The target is a 4Fe-4S ferredoxin-type domain-containing protein from Veillonella: MGNLKFDIDDTCVKCGACAEDCPVQCITEGTTKFIIGNGCISCGDCYSICPVGAVQMHKLLKDRTGLY

The starting design was a 93-residue minibinder: SPERLAMIGKVMRIMVPGVREAKKLLDQGKVDDAANFLRNLANEKAKNLSKKEAKVLRETANRLADFIRDNGGKVSRHEMIHHVIGTVRELAQ

A model of the two together, with the target as the first chain:
Amino acid sequence: MGNLKFDIDDTCVKCGACAEDCPVQCITEGTTKFIIGNGCISCGDCYSICPVGAVQMHKLLKDRTGLY
Amino acid sequence: SPERLAMIGKVMRIMVPGVREAKKLLDQGKVDDAANFLRNLANEKAKNLSKKEAKVLRETANRLADFIRDNGGKVSRHEMIHHVIGTVRELAQ
């Protein structure tokens, strides 16, 4: 739960709803889609508000990061 | 369908900035101005849309304007955007 990451896939219709509703304003318009930036607090507002389901939720598993 | 996604995109790209501007008017207590702004925005932008897209845009704006007035302008930006999304998804079926 606490290690959630959100990103926006190519079905984005560039409507800007996620950017407008983002409480930390970390979502910006890219060339082909909106982009969630490094300031994301993982609140999930963008995921719930997207009218076409372009925002994807990922659970980050930290037990494997940092090993070579 | 590609056609449905395109219509949703076109209408939402007009309505999301419209909600932002309407909220500024609501923050000033200008409830009727906000509702009228949305209706006028829809009528102006509809000129550049297909007949079906224009109908969806006008109806979405009209329903949001009614929502604003019915609540005395005491609505958040989030509530307005959510209302718009629900209407657009319904009408684009």

The site on the target comprised two loop segments, V13 to G16 and C50 to V52, and the helical residues A17, E20, D21, S48 and I49. Much of this surface is nonpolar, with E20 and D21 forming an acidic patch. The binder faced it with helices 1 and 4.

All structures were computed, and every effect on binding was estimated from the modelled interfaces rather than measured. Each design was made from, and compared with, the best one so far, called the reference.

## Design 1: I85V

The modelled interface improved with I85V, in binder helix 4. Isoleucine had rested against target I49 and P51, and valine kept both contacts with one carbon fewer. The smaller side chain may have fitted more comfortably, though the contacts alone did not explain the gain. This became the reference.

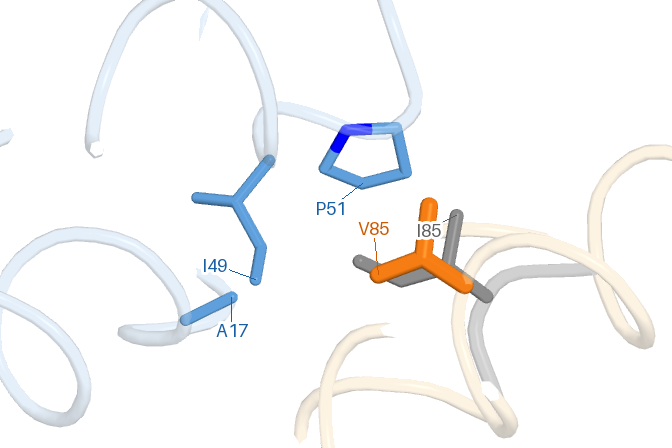
I85V beside target A17, I49 and P51, with the old side chain in gray, the new one in orange and target residues in blue. The close-ups each come from a single predicted structure, whose polar contacts are dashed; the text counts only contacts that most of the models share.

## Design 2: L5F+M12E

L5F+M12E, both in helix 1, was predicted to bind far worse and was dropped. In the reference, binder L5 lay against target V52, and binder M12 against target C15 and P51. The variant could not be placed reliably. Burying a carboxylate on that nonpolar surface would probably be costly, but the effect of L5F was not separated from it.

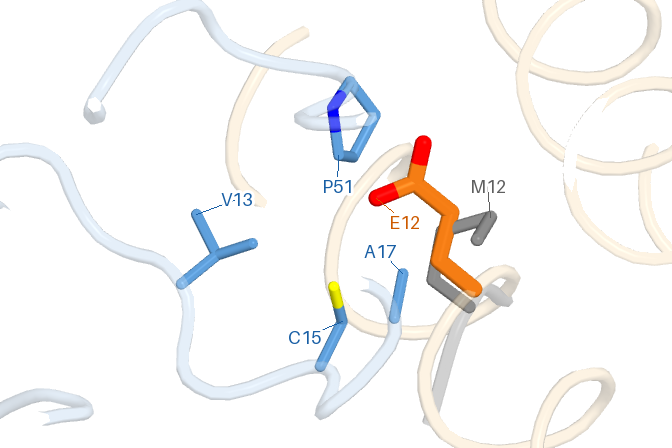
M12E, overlaid on the reference pose, with target V13, C15, A17 and P51.

## Design 3: M12R

With M12R alone, the modelled interface deteriorated sharply. No dependable binding pose emerged, so the new contacts were unknown. Arginine is long and flexible like methionine, but its charged tip presumably suited target C15 and P51 much less than a nonpolar thioether did. M12 stayed.

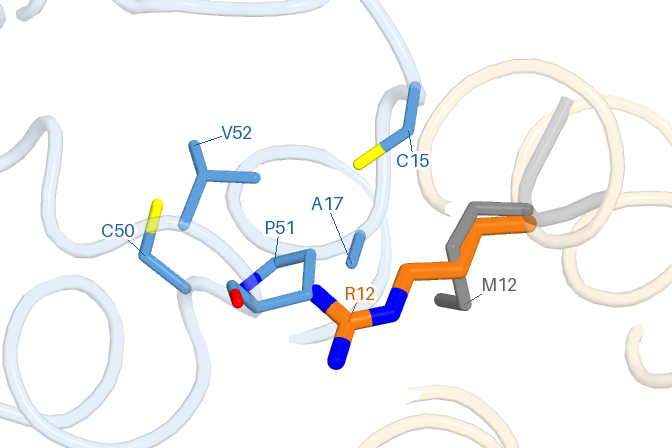
M12R, overlaid on the reference pose, near target C15, A17 and C50 to V52.

## Design 4: R77K

R77K, in helix 4, was predicted to bind better and was carried forward. Arginine had leaned on target E20 and hydrogen-bonded to its backbone. Lysine stayed against E20 but formed a salt bridge instead, suggesting that the shorter side chain placed its charge better for the carboxylate.

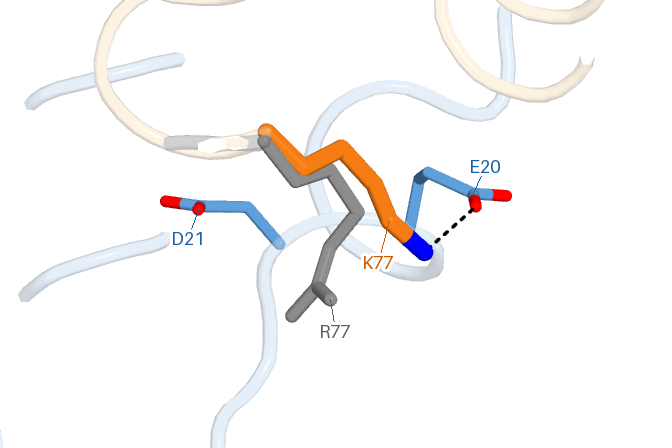
R77K beside target E20 and D21.

## Design 5: E59I+I81M

Combining E59I+I81M improved the modelled interface, and both mutations entered the reference. Binder position 59, in helix 3, had no consistent target contact before or after. In helix 4, I81 had touched target E20, D21 and I49, whereas M81 touched A17, E20 and I49. A flexible, unbranched chain reaching the small A17 is the likelier explanation, although neither mutation was tested alone.

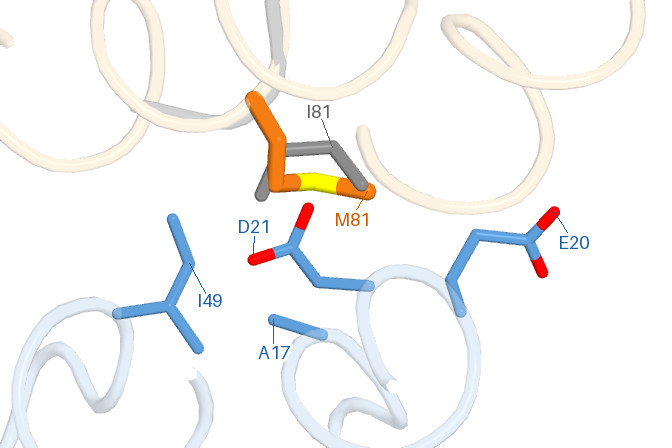
I81M among target A17, E20, D21 and I49.

## Design 6: L5I+V16I

The helix 1 pair L5I+V16I was predicted to bind worse and was not kept. Binder L5 had sat against target V52, while I5 only grazed T11, V13 and V52. Binder V16 had covered target G16, A17 and E20, but I16 retained just A17. Packing against target D21 also passed from binder H78 to M81. These modest changes of shape may have shifted how the helices sat.

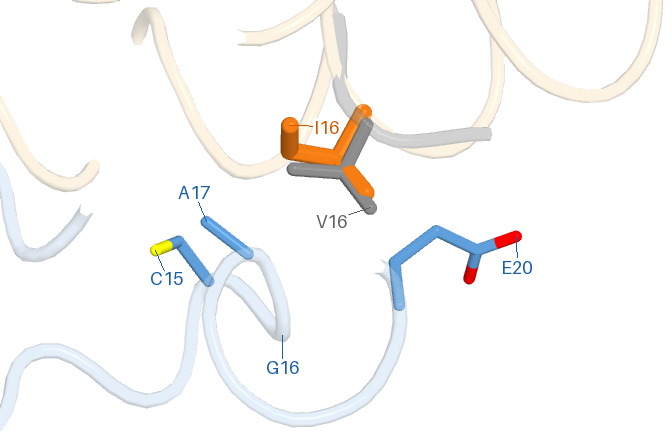
V16I with target C15, G16, A17 and E20.

## Design 7: M12F

M12F caused a large deterioration in the modelled interface, so the reference stood. Phenylalanine kept methionine's contacts with target C15 and P51 and added A17. Elsewhere, however, binder R13 lost target K14, binder M81 lost target E20, and binder V85 lost target P51. The rigid ring may have propped the surfaces apart, gaining a local contact at its neighbours' expense.

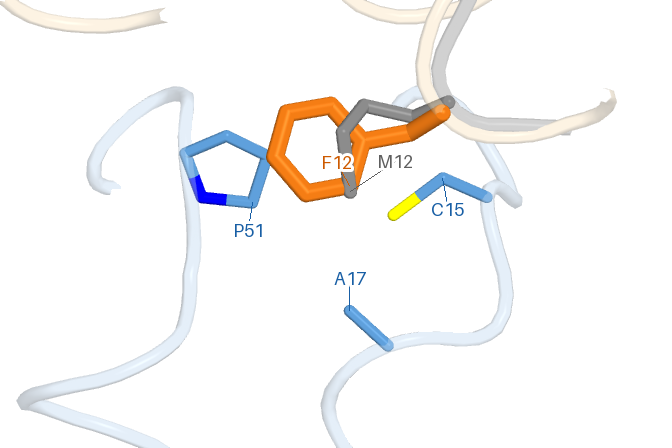
M12F against target C15, A17 and P51.

## Design 8: R13W

Predicted binding was worse with R13W, in helix 1. Arginine had hydrogen-bonded to the backbone of target V13 and lain along K14 and C15. Tryptophan bonded to both the V13 and K14 backbones but packed only against C15, while binder V16 traded target E20 for C15. The extra hydrogen bond apparently did not make up for the altered packing, and R13 was retained.

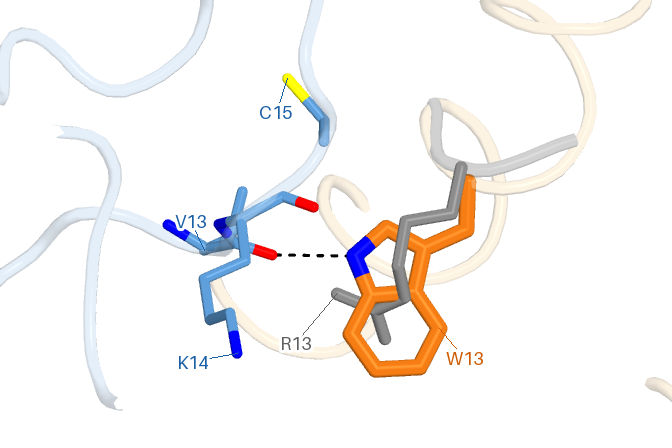
R13W beside target V13, K14 and C15.

## Design 9: L5S+V85R

L5S+V85R was predicted to bind better and became the reference. Binder R85 preserved valine's packing against target I49 and P51 and added hydrogen bonds to the backbones of S48, I49 and C50. Arginine plausibly suited this spot because its stem can cover nonpolar surface while its tip donates to carbonyls.

Binder S5 only brushed target V13 and V52, giving up leucine's firmer contact with V52, and binder H78 stopped packing against target D21. The new hydrogen bonds probably outweighed these losses, but the two mutations were not separated.

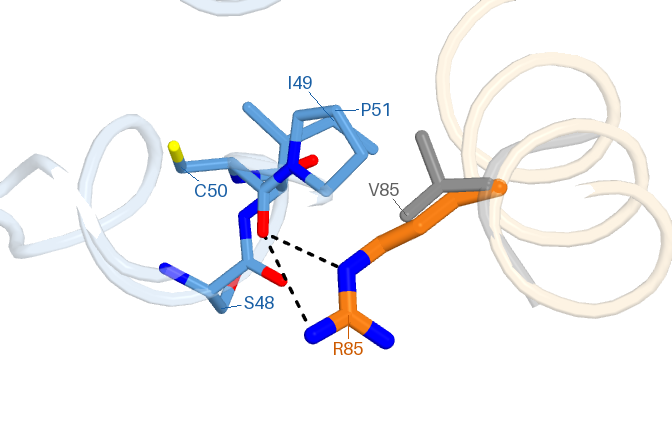
V85R with target S48, I49, C50 and P51.

## Design 10: V16I+R85V

The modelled interface deteriorated with V16I+R85V, and neither was kept. Back at binder position 85, valine touched target I49 and P51 without arginine's hydrogen bonds. Binder I16 added target C15 to its contacts, yet binder R13 and R20 lost their packing against target K14 and E20, respectively. Binder R89 also moved its backbone hydrogen bond from target P51 to C50. Either mutation could have contributed.

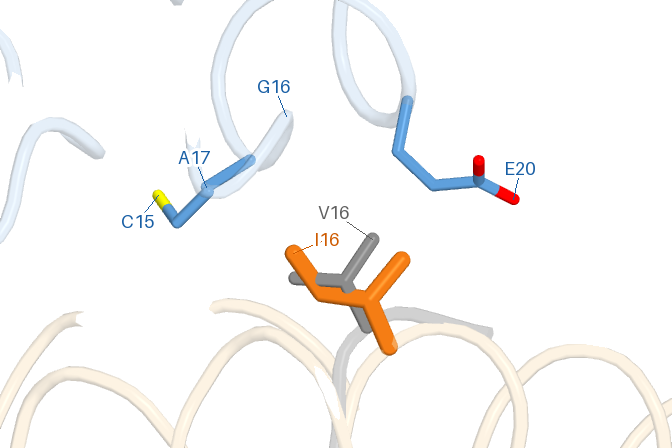
V16I near target C15, G16, A17 and E20.

## Design 11: R13I+H82F

R13I+H82F was predicted to bind worse, leaving the reference unchanged. Binder I13 still touched target C15 but lost K14 and the hydrogen bond to V13. In helix 4, H82 had contacted target S48 and I49, whereas F82 reached only I49. Binder H78 regained packing against target D21. Both mutations removed polar groups near polar target atoms, which may explain the decline.

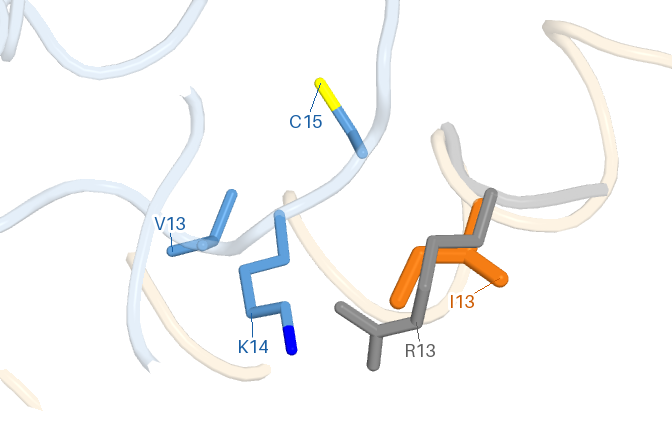
R13I beside target V13, K14 and C15.

## Design 12: I8Y

Far worse binding was predicted for I8Y, in helix 1, so I8 stayed. Isoleucine and tyrosine both lay against target P51 and V52, and the contacts therefore did not explain the drop. A large ring with a hydroxyl may simply have fitted this nonpolar patch poorly.

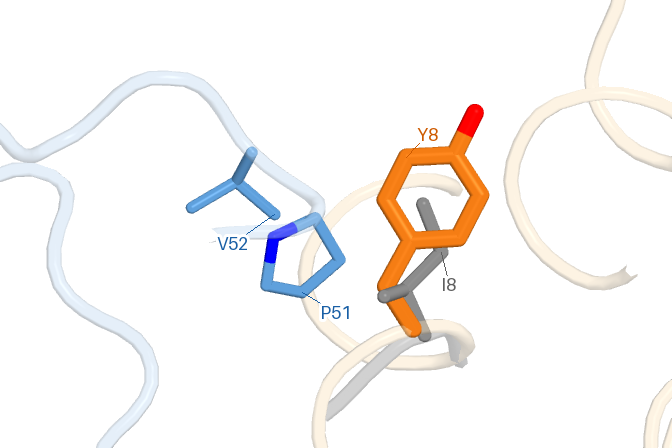
I8Y against target P51 and V52.

## Design 13: M12L+R20W

With M12L+R20W, both in helix 1, the modelled interface deteriorated severely, and the pair was discarded. The variant had no trustworthy pose. Tryptophan could not replace the salt bridge from binder R20 to target E20, and branched leucine might not reproduce methionine's fit against target C15 and P51. Their separate costs remained unknown.

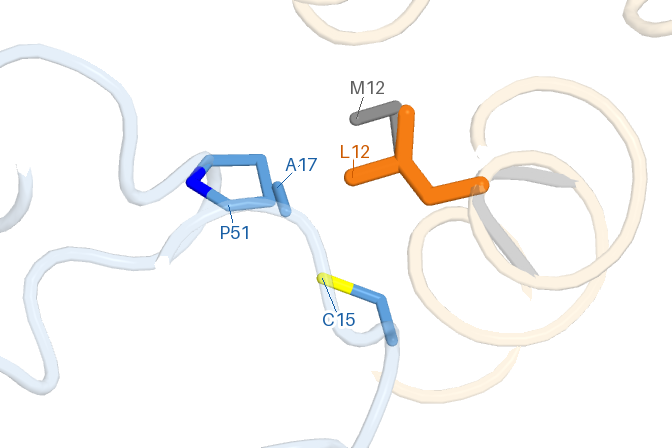
M12L, overlaid on the reference pose, with target C15, A17 and P51.

## Design 14: V16I+K77R

V16I+K77R was predicted to bind worse and was set aside. Binder R77 kept lysine's salt bridge to target E20, adding one to D21 and a hydrogen bond to the E20 backbone. Binder I16 gained target C15. As in design 10, though, binder R13 and R20 lost packing against target K14 and E20. That recurrence suggested that the extra carbon at position 16 disturbed its helix 1 neighbours, although V16I was never tested alone.

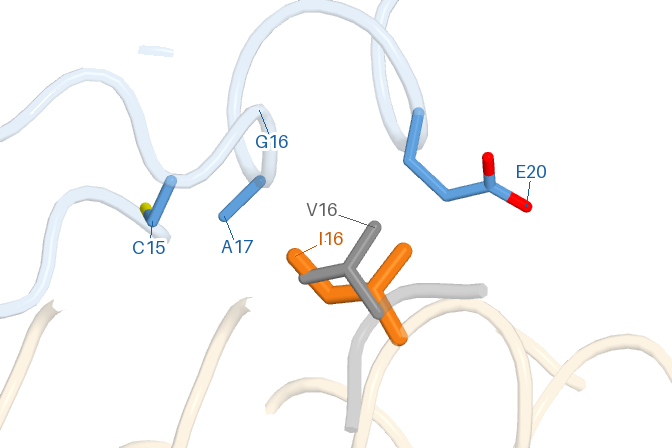
V16I alongside target C15, G16, A17 and E20.

## Design 15: M12V+R20P

A steep deterioration of the modelled interface followed M12V+R20P, and the reference held. Binder V12 still reached target C15 and P51, but P20 lost the salt bridge and scarcely met target E20. Binder V16 and K77 also stopped packing against E20, while V16 gained target C15 and binder H78 gained target D21. Besides removing a charge, proline may have distorted helix 1, and the shorter residue at 12 could have added to the loss.

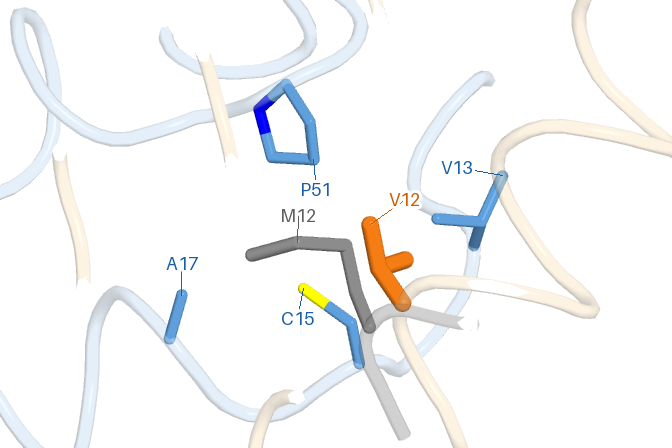
M12V with target V13, C15, A17 and P51.

## Design 16: R20N+K77H

R20N+K77H was predicted to bind much worse and went no further. Binder R20 and K77 had formed salt bridges to target E20 from separate helices, whereas the variant's position on the target was uncertain. Asparagine is neutral, histidine mostly so, and both are shorter, so lost charge pairing was a likely cause.

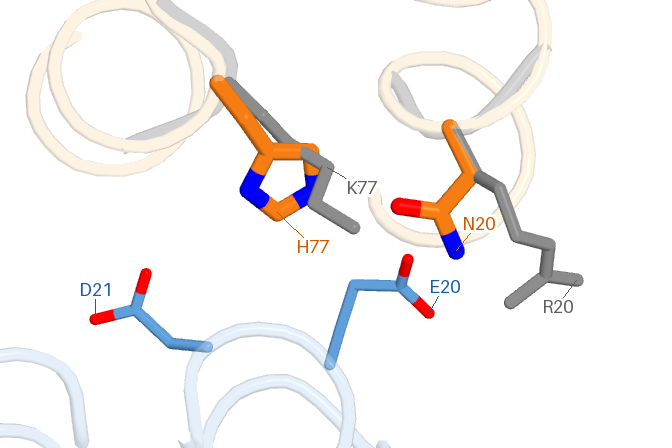
R20N+K77H, overlaid on the reference pose, with target E20 and D21.

## Design 17: G9F

The modelled interface deteriorated greatly with G9F, in helix 1. Glycine had made only glancing contact with target V13 and C15. Phenylalanine settled against V13 and K14, and binder R13 lost its hydrogen bond and packing on that loop, as though crowded out. New contacts from binder H78 to target D21 and D45, and a hydrogen bond from binder H82 to target S48, did not compensate. G9 was kept.

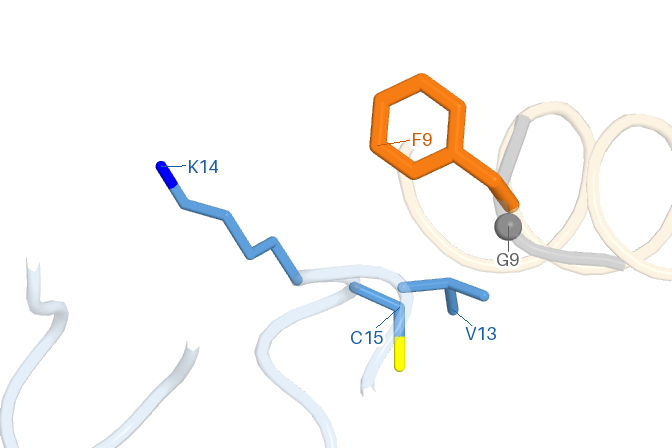
G9F beside target V13, K14 and C15.

## Design 18: I8Y+R13L

For I8Y+R13L, predicted binding was far worse. No reliable complex was obtained. I8Y had already been costly alone beside target P51 and V52, and leucine's side chain could not supply the hydrogen bond from binder R13 to target V13. How much R13L added to the loss was unclear, and neither mutation was kept.

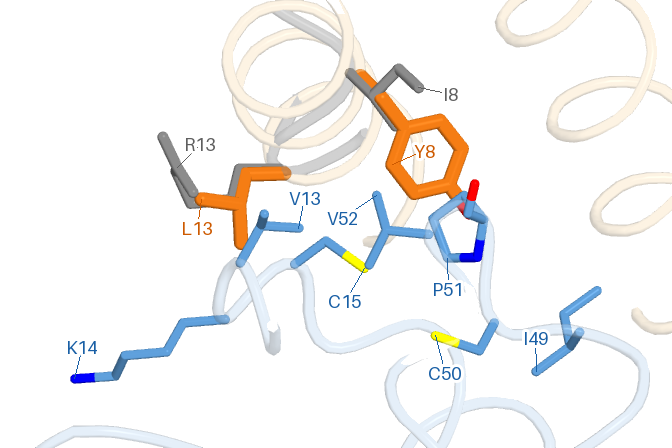
I8Y+R13L, overlaid on the reference pose, with target V13 to C15 and I49 to V52.

## What the predictions favor

The best overall was design 9, carrying L5S+E59I+R77K+I81M+I85R relative to the start: SPERSAMIGKVMRIMVPGVREAKKLLDQGKVDDAANFLRNLANEKAKNLSKKEAKVLRITANRLADFIRDNGGKVSKHEMMHHVRGTVRELAQ

It was predicted to bind far better than the starting design, and its interface was modelled with confidence.

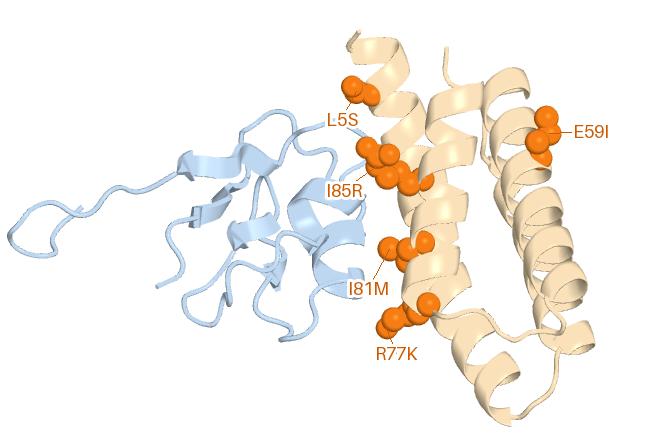
The final complex, with the target in pale blue, the binder in pale orange and side chains that differ from the start as orange spheres.

On binder helix 1, the predictions favor nonpolar side chains of closely matched size: I8 against target P51 and V52, M12 against target C15 and P51, and V16 over target G16, A17 and E20. Glycine at binder position 9 appears to leave room for R13 to reach the backbone of target V13. Position 5 tolerated a small polar residue in the winning combination.

At the acidic patch, they favor positive charges from binder R20 and K77 paired with target E20, and the best model also has binder H78 hydrogen-bonded to target D21. Further along helix 4, the favored combination puts flexible M81 over target A17, E20 and I49, and H82 against target S48 and I49. Binder R85 and R89 donate hydrogen bonds to the target backbone from S48 to P51.

The predictions argue against aromatic bulk at binder positions 8, 9, 12 and 13, and against charge at 12, where every design lacking methionine fared far worse. On the less direct evidence of paired mutations, they also disfavor isoleucine at 16 and removing the positive charges that face target E20.